User: The target is a bacterial poly-gamma-glutamate biosynthesis protein.

Target sequence: MIKTLCQLKEILNLDYPYYHRSGKKALILDILFSRERVYIWKYIKTMRYCDYYTTNKHKSLFHAFMYWWYLRKHNRNSVKLGLIIGAGAFDAGLCIYHTGNIVVNGYSKIGKNCKLHGSNCIGNSHCKDDCPTIGDNVRLGVGAKVFGKIYIANNVTIAAGAVVTKSCYEEGVTLAGVPAKIVKYGIQHET

Starting nanobody, numbered sequentially: QVQLQESGGGLVQAGGSLRLSCAASGRTDSIYLMGWFRQAPGKEREFVAAINWKVGIPYDADSVKGRFAISRDNAKNTVYLQMNSLKPEDTAVYYCAARRNGRGRLIAENFDYWGQGTQVTVSS

Folding the sequences together gives this model.
């Protein structure tokens, strides 16, 4: 939930590096060649503005209009790119590698620096608010899915094709399989 | 520092129920995970259940799944363990425990704070 323009700019700055190479020439070439990251960045930026105006839609008639505008734009981009993501689901630093076939219920709460490798689903199991809470720096391999009112700890890797339906409180582990289980424990850090 | 105080243990017939409570005090904002271990005579402490302190999502050990339910009251900084369908093998000293992070397995050596324990005895 993005409450202020300062927060919005900060979040956009944290998202930005995933979709932009160094140098002005790199950006121009990405646009000229219609590189996928140009379209994904537009999607992310629109999604963050949609989150901000959803939160602030009652502040003025201007905010209500901007809410309508960004909601409409987000919906169009979602259909175009196959990315159906609730605007408030992800914290800063969302890394989407490829367009297509990603569905995330807006009641889900995902931490910073999440990496989505494609064909992912994060959503409810029964009721609409039975959605996952996922920590920071979690990676979802291609086809990985997470369902239900469960918690996934920080730094967890969800292997390709895994279906996670139970909580995981151990940080840094790898979850794999259907249903997913811990298959690898991470390296313990002294800090 | 976090201090943990258990209550609610006792003697109960097989098939009966008990509710354990654990109140946390001190720097409770440092807690990542809070829950329960148990230790039967001659055995090591065994993980029973835990709940994430901030989001309140529970996690149960397979041995007690479906019979025990952990819950949290944030207003009172208290965690509850509802134990139903008790069996004689559930007889143990139950310890409240908390940890500051998610590093490592859910085993006793990875928990930072401990209560003094409360005896639960299930008679046949």
């Amino acid at each position: 939930m993005i409450k202020t323009l300062c927060q919005l700019k900060e979040i956009l700055n944290l998202d930005y590096p995933y979709y932009h190479r160094s140098g002005k020439k790199a950006l121009i070439l990405d646009i000229l060649f219609s590189r996928e990251r140009v379209y994904i960045w537009k999607y992310i930026k629109t999604m963050r503005y949609c989150d901000y105006y959803t939160t602030n839609k009652h502040k003025s008639l201007f905010h209500a209009f901007m809410y309508w505008w960004y909601l409409r734009k987000h919906n169009r981009n979602s259909v175009k790119l196959g990315l159906i993501i609730g605007a408030g689901a992800f914290d800063a630093g969302l890394c989407i590698y490829h367009t297509g076939n990603i569905v995330v219920n807006g009641y889900s709460k995902i931490g910073k620096n999440c990496k989505l490798h494609g064909s992912n689903c994060i959503g409810n199991s029964h009721c609409k608010d039975d959605c996952p809470t996922i920590g920071d720096n979690v990676r979802l391999g291609v086809g990985a899915k997470v369902f239900g009112k469960i918690y996934i700890a920080n730094n967890v890797t969800i292997a390709a094709g895994a279906v996670v339906t139970k909580s995981c409180y151990e940080e840094g582990v790898t979850l794999a399989g259907v249903p997913a289980k811990i298959v690898k424990y991470g390296i313990q850090h002294e800090t | 520092q976090v201090q943990l105080q258990e209550s609610g243990g006792g003697l109960v017939q097989a098939g009966g129920s008990l509710r354990l409570s654990c109140a946390a005090s001190g720097r409770t904002d440092s807690i990542y995970l809070m829950g329960w271990f148990r230790q039967a005579p001659g055995k090591e402490r065994e993980f029973v259940a835990a709940i994430n302190w901030k989001v309140g999502i529970p996690y149960d050990a397979d041995s007690v799944k479906g019979r025990f339910a952990i819950s949290r009251d944030n207003a009172k900084n208290t965690v509850y363990l509802q134990m139903n369908s008790l069996k004689p093998e559930d007889t143990a000293v139950y310890y409240c425990a908390a940890r500051r992070n998610g590093r490592g397995r859910l085993i006793a050596e990875n928990f930072d704070y401990w209560g003094q324990g409360t005896q639960v005895t299930v008679s046949s």

Advisor: All structures and binding effects here are model predictions, not experimental findings.

User: What does Y32I+Y59D do to the nanobody?

Advisor: Y32 in CDR1 hydrogen-bonds to the backbone of target Y169, and Y59 in CDR2 rests against target S167 and Y169. The variant ranks far worse than the start, our reference, and has no reliable pose. Isoleucine cannot make Y32's hydrogen bond, which may contribute.

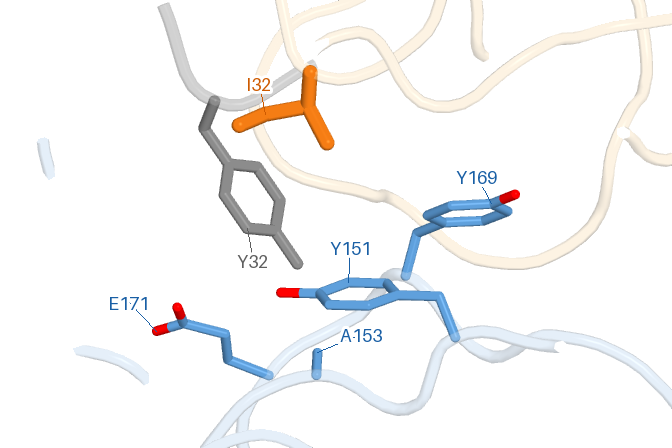
Y32I near target Y151 and Y169, with the old side chain gray, the new one orange and target residues blue. Only one of the repeated predictions is pictured each time, with dashes for its possible hydrogen bonds; a bond that most other predictions lack is treated as absent in the text.

User: How about N52L+L106Y?

Advisor: N52 in CDR2 touches target Y169, while L106 in CDR3 lies against target E170. Computed binding drops sharply. The model cannot place this variant with confidence, so the cause is unclear.

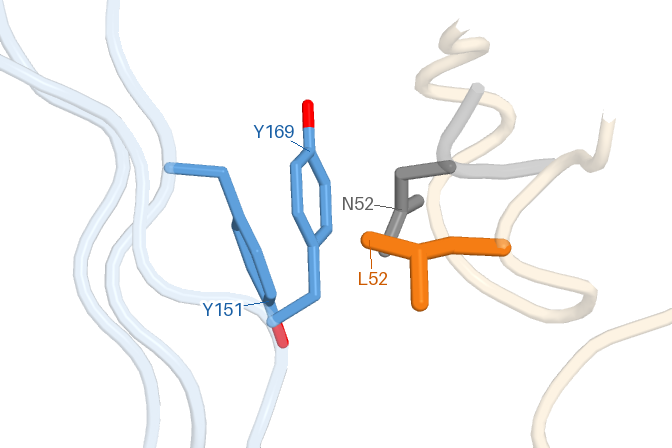
N52L beside target Y151 and Y169.

User: And I57R+R105S?

Advisor: I57 in CDR2 nestles against target I150 and Y151, its backbone hydrogen-bonding to Y169. R105 in CDR3 contacts and hydrogen-bonds to target Y185. The pair is expected to reduce affinity greatly, and no clear pose emerges. Arginine may suit I57's hydrophobic patch poorly, and serine has little reach.

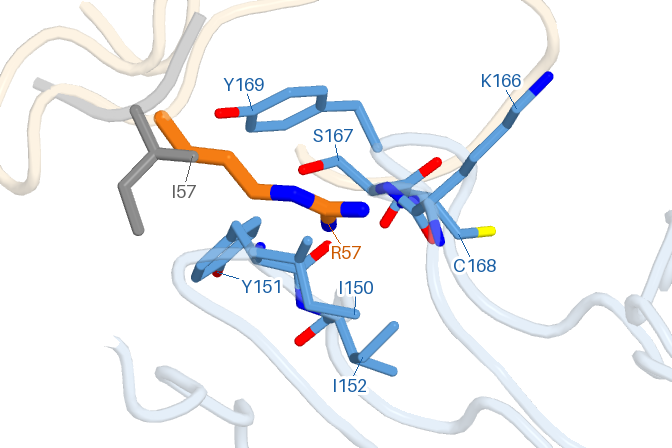
I57R overlaid on the reference pose, near target I150, Y151 and Y169.

User: What happens with N52F+Y59G?

Advisor: Both old side chains touch target Y169, and Y59 also meets S167. This variant ranks far better and becomes the reference. F52 lies against target Y151 and Y169. New backbone hydrogen bonds link nanobody A50, P58 and G59 to target Y169, and P58 to target S167. Glycine plausibly lets the backbone approach while phenylalanine adds aromatic packing, though their shares cannot be separated.

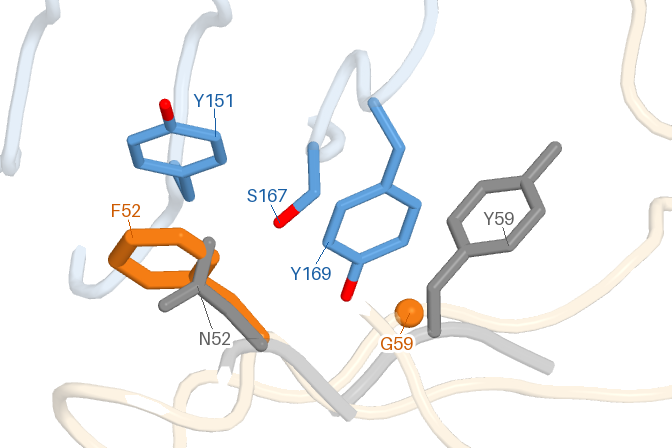
N52F+Y59G with target Y151, S167 and Y169.

User: What does F52I+R105L do from there?

Advisor: F52 meets target Y151 and Y169, and R105 leans on target Y185. Computed binding goes down. Both replacements keep those partners, and nanobody A50 gains packing against Y169, so the contacts do not explain the decline.

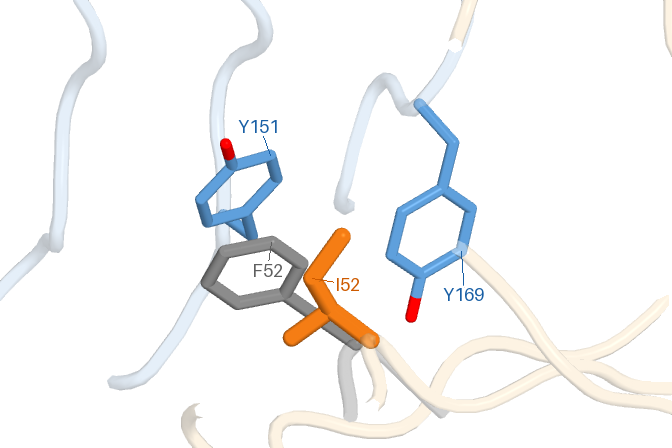
F52I next to target Y151 and Y169.

User: What about G102D+R103H in CDR3?

Advisor: G102 shares a backbone-to-backbone hydrogen bond with target E171, which R103 only grazes. By the model, this variant is much less likely to bind, and its placement is uncertain. Aspartate could repel E171 or strain a backbone shape that glycine allows.

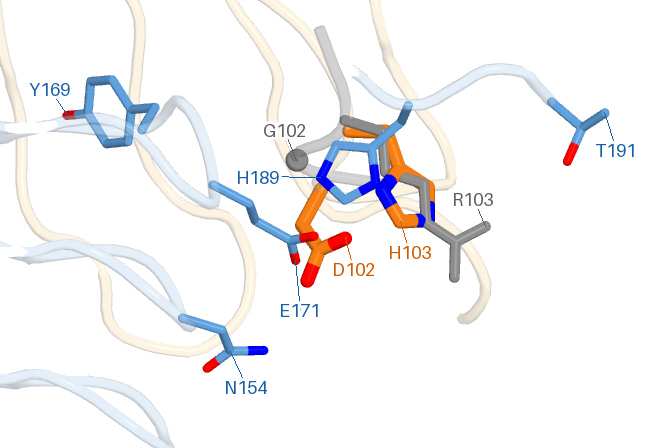
G102D+R103H overlaid on the reference pose, near target Y169 and E171.

User: How does G59L+R105S fare?

Advisor: G59's backbone hydrogen-bonds to target Y169, and R105 rests on target Y185. It ranks far worse. The nanobody shifts, L59 presses against Y169, and S105 merely brushes that residue. Backbone bonds from nanobody A50, I57 and G59 to Y169 disappear, as does P58's to target S167. New packing on target S167 and K149 fails to compensate. Leucine probably holds the backbone away.

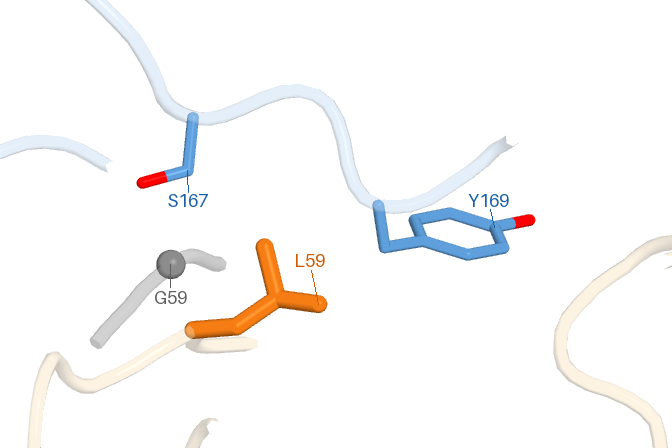
G59L beside target S167 and Y169.

User: And Y32M+L33M in CDR1?

Advisor: Y32 touches target Y151 and hydrogen-bonds to the Y169 backbone, while L33 sits against Y169. Computed binding falls steeply, with no dependable pose. Methionine keeps hydrophobic bulk but lacks tyrosine's ring and hydroxyl, which may matter at position 32.

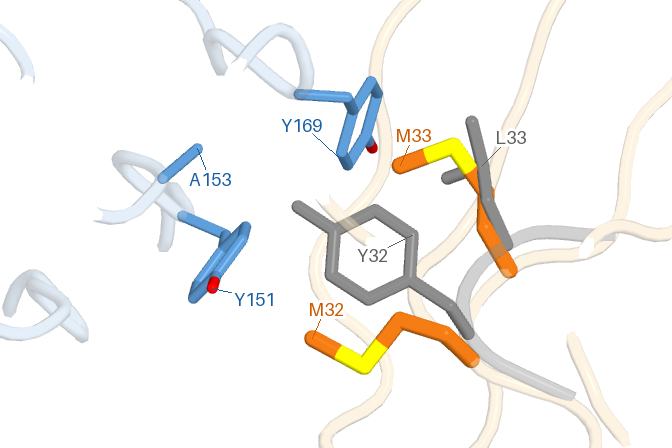
Y32M+L33M overlaid on the reference pose, with target Y151, A153 and Y169.

User: What if the pair is G59L+R105L?

Advisor: These replace the glycine bonded to target Y169 and the arginine against target Y185. A large reduction in affinity is expected, and the pose is unresolved. R105L did less harm alongside F52I, which casts suspicion on leucine at 59 again.

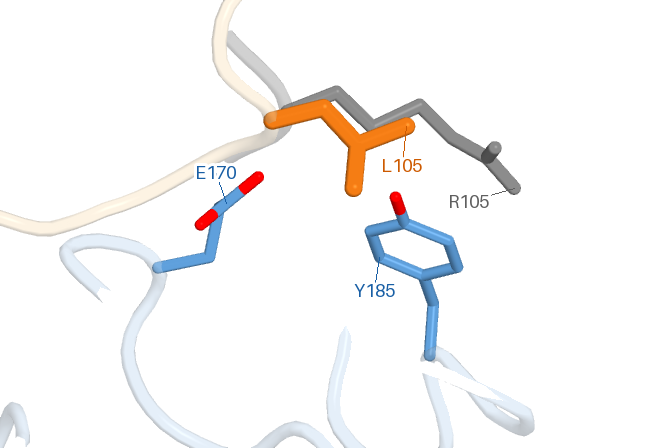
R105L overlaid on the reference pose, near target E170 and Y185.

User: What comes of Y32P+G104R?

Advisor: Y32 engages target Y151 and Y169, whereas G104 in CDR3 hardly reaches target E170. The design ranks far below the reference and finds no convincing pose. Proline removes the tyrosine's hydrogen bond and may distort CDR1. Arginine's role is unclear.

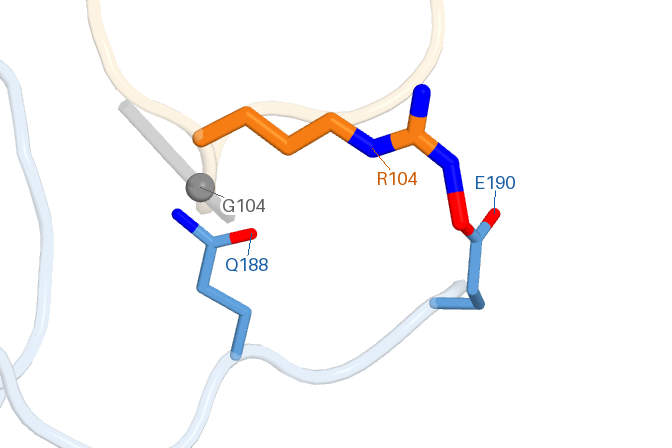
G104R near target Q188 and E190.

User: How about G104D+L106F?

Advisor: G104 skims target E170, and L106 contacts both Y169 and E170. The model finds binding much less likely and offers no firm placement. Aspartate near E170 could bring charge repulsion, or phenylalanine could crowd the site.

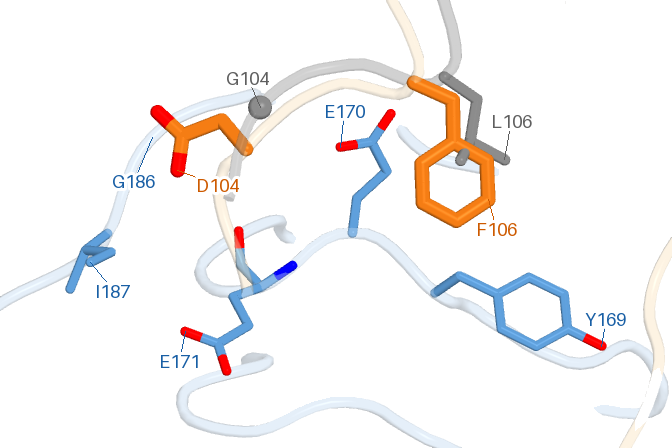
G104D+L106F with target Y169, E170 and E171.

User: And Y32A+G102F?

Advisor: Y32 meets target Y151 and Y169, and G102 pairs with the backbone of target E171. Computed binding goes far down, leaving no trustworthy pose. Alanine presumably gives up the ring's contacts, while phenylalanine may obstruct the close backbone approach.

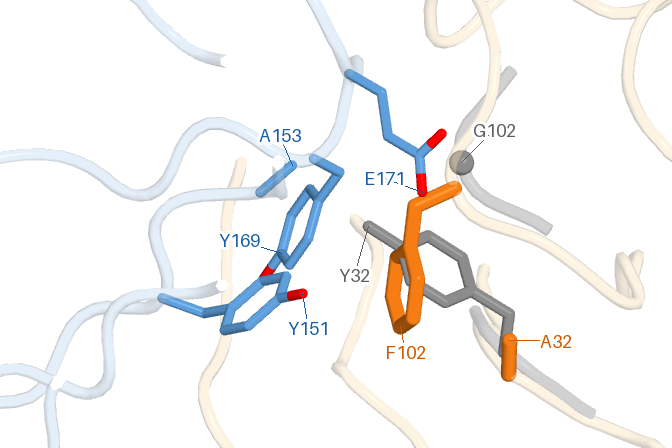
Y32A+G102F overlaid on the reference pose, near target Y151, Y169 and E171.

User: What does I57P+G59D do?

Advisor: I57 touches target T133, I150 and Y151, and both I57 and G59 bond to target Y169 through their backbones. This pair ranks far worse. In a shifted pose, P57 meets target K149, I150 and Y151, and D59 has no stable partner. Nanobody D60 gains a hydrogen bond to Y169, but positions 57 to 59 lose their backbone bonds to the target. Proline's missing amide hydrogen and aspartate's extra bulk could each disrupt that network.

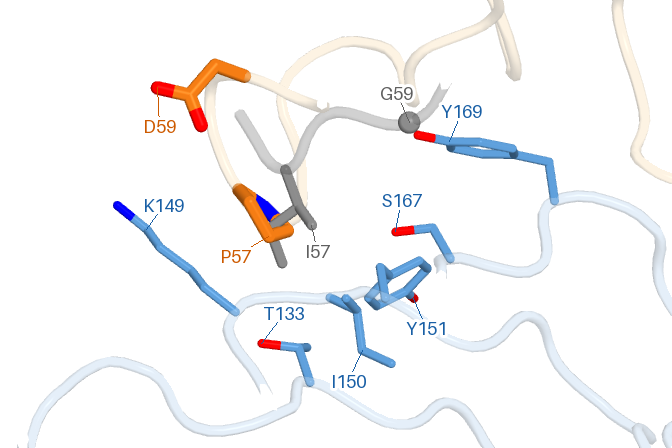
I57P+G59D with target K149, I150, Y151 and Y169.

User: What about L33I+G104P?

Advisor: L33 rests on target Y169, and G104 makes only glancing contact with target E170. The mutations are expected to reduce affinity substantially, with no settled pose. Isoleucine is a conservative change, so proline restricting CDR3 seems the likelier cause.

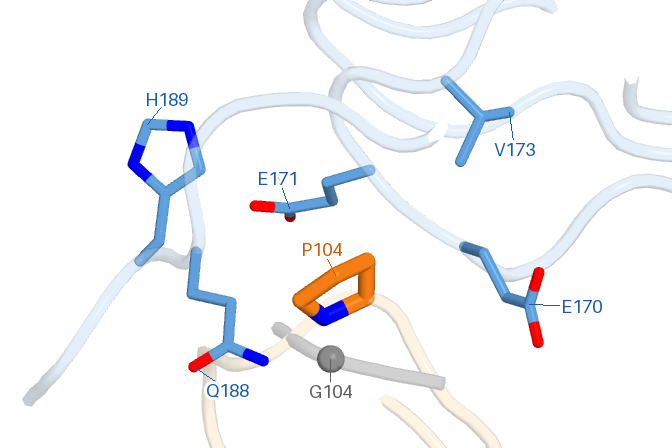
G104P near target E170, E171 and Q188.

User: How does L33R+I57V turn out?

Advisor: L33 contacts target Y169, while I57 lies against target T133, I150 and Y151 and bonds to Y169. By the model, binding becomes far less likely, and the pose is uncertain. Arginine may put a charge in a hydrophobic contact, and valine may leave a gap.

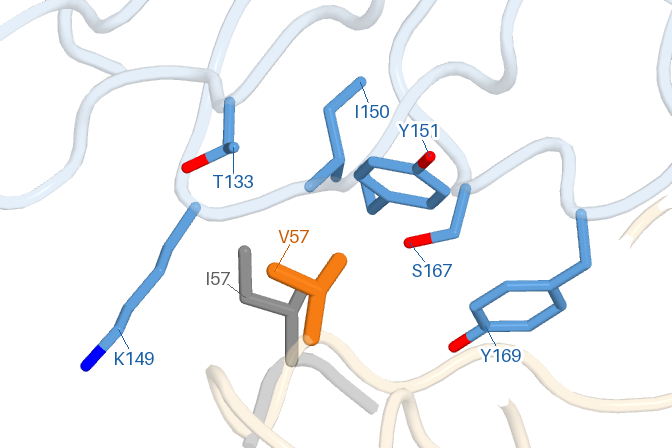
I57V overlaid on the reference pose, with target T133, I150 and Y151.

User: And L33I+F52H?

Advisor: L33 touches target Y169, and F52 touches both Y151 and Y169. The variant ranks better and becomes the reference. I33 keeps its contact, while H52 rests on Y151 and hydrogen-bonds to it. Nanobody Y32 and A50 gain packing against Y169, though H52 and L106 no longer have it. Histidine may help by combining a ring with a polar partner for tyrosine, but neither mutation is tested alone. The result also suggests G104P was the problem in the earlier L33I round.

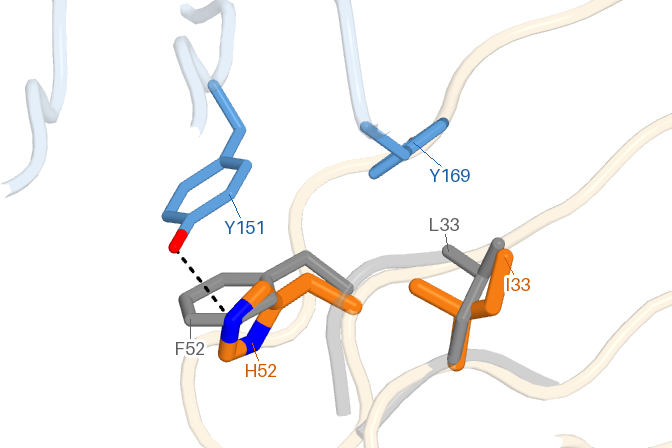
L33I+F52H beside target Y151 and Y169.

User: Which design is best overall?

Advisor: This one, carrying L33I+N52H+Y59G. It ranks far better than the start, and its predicted interface is confident.

Final sequence: QVQLQESGGGLVQAGGSLRLSCAASGRTDSIYIMGWFRQAPGKEREFVAAIHWKVGIPGDADSVKGRFAISRDNAKNTVYLQMNSLKPEDTAVYYCAARRNGRGRLIAENFDYWGQGTQVTVSS

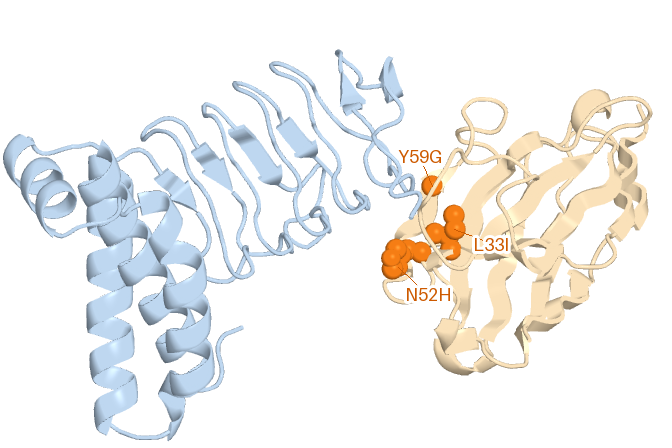
The final complex, with the target pale blue, the nanobody pale orange and side chains that differ from the start as orange spheres.

User: What does this target want from a binder?

Advisor: The predictions favor enclosing target Y169 with nanobody Y32, a hydrophobic residue such as isoleucine at 33, and backbone hydrogen bonds from A50, I57, P58 and G59. Glycine at 59 appears to make room for that network. Target Y151 seems to suit a ring at 52, with histidine in the best design, and I57 covers the hydrophobic patch at target I150 and Y151.

Around this core, the predictions favor keeping G102 paired with target E171, flexible G104 nearby, R105 against target Y185 and L106 against target E170. Framework D62 forms salt bridges with target K166 and K181 in the final model, though it is never varied.

They disfavor replacing Y32, adding bulk at 59, putting arginine at 33 or 57 or proline at 57 or 104, and placing acidic residues near target E170 and E171. Every round changes two positions, so these single-position preferences remain inferences.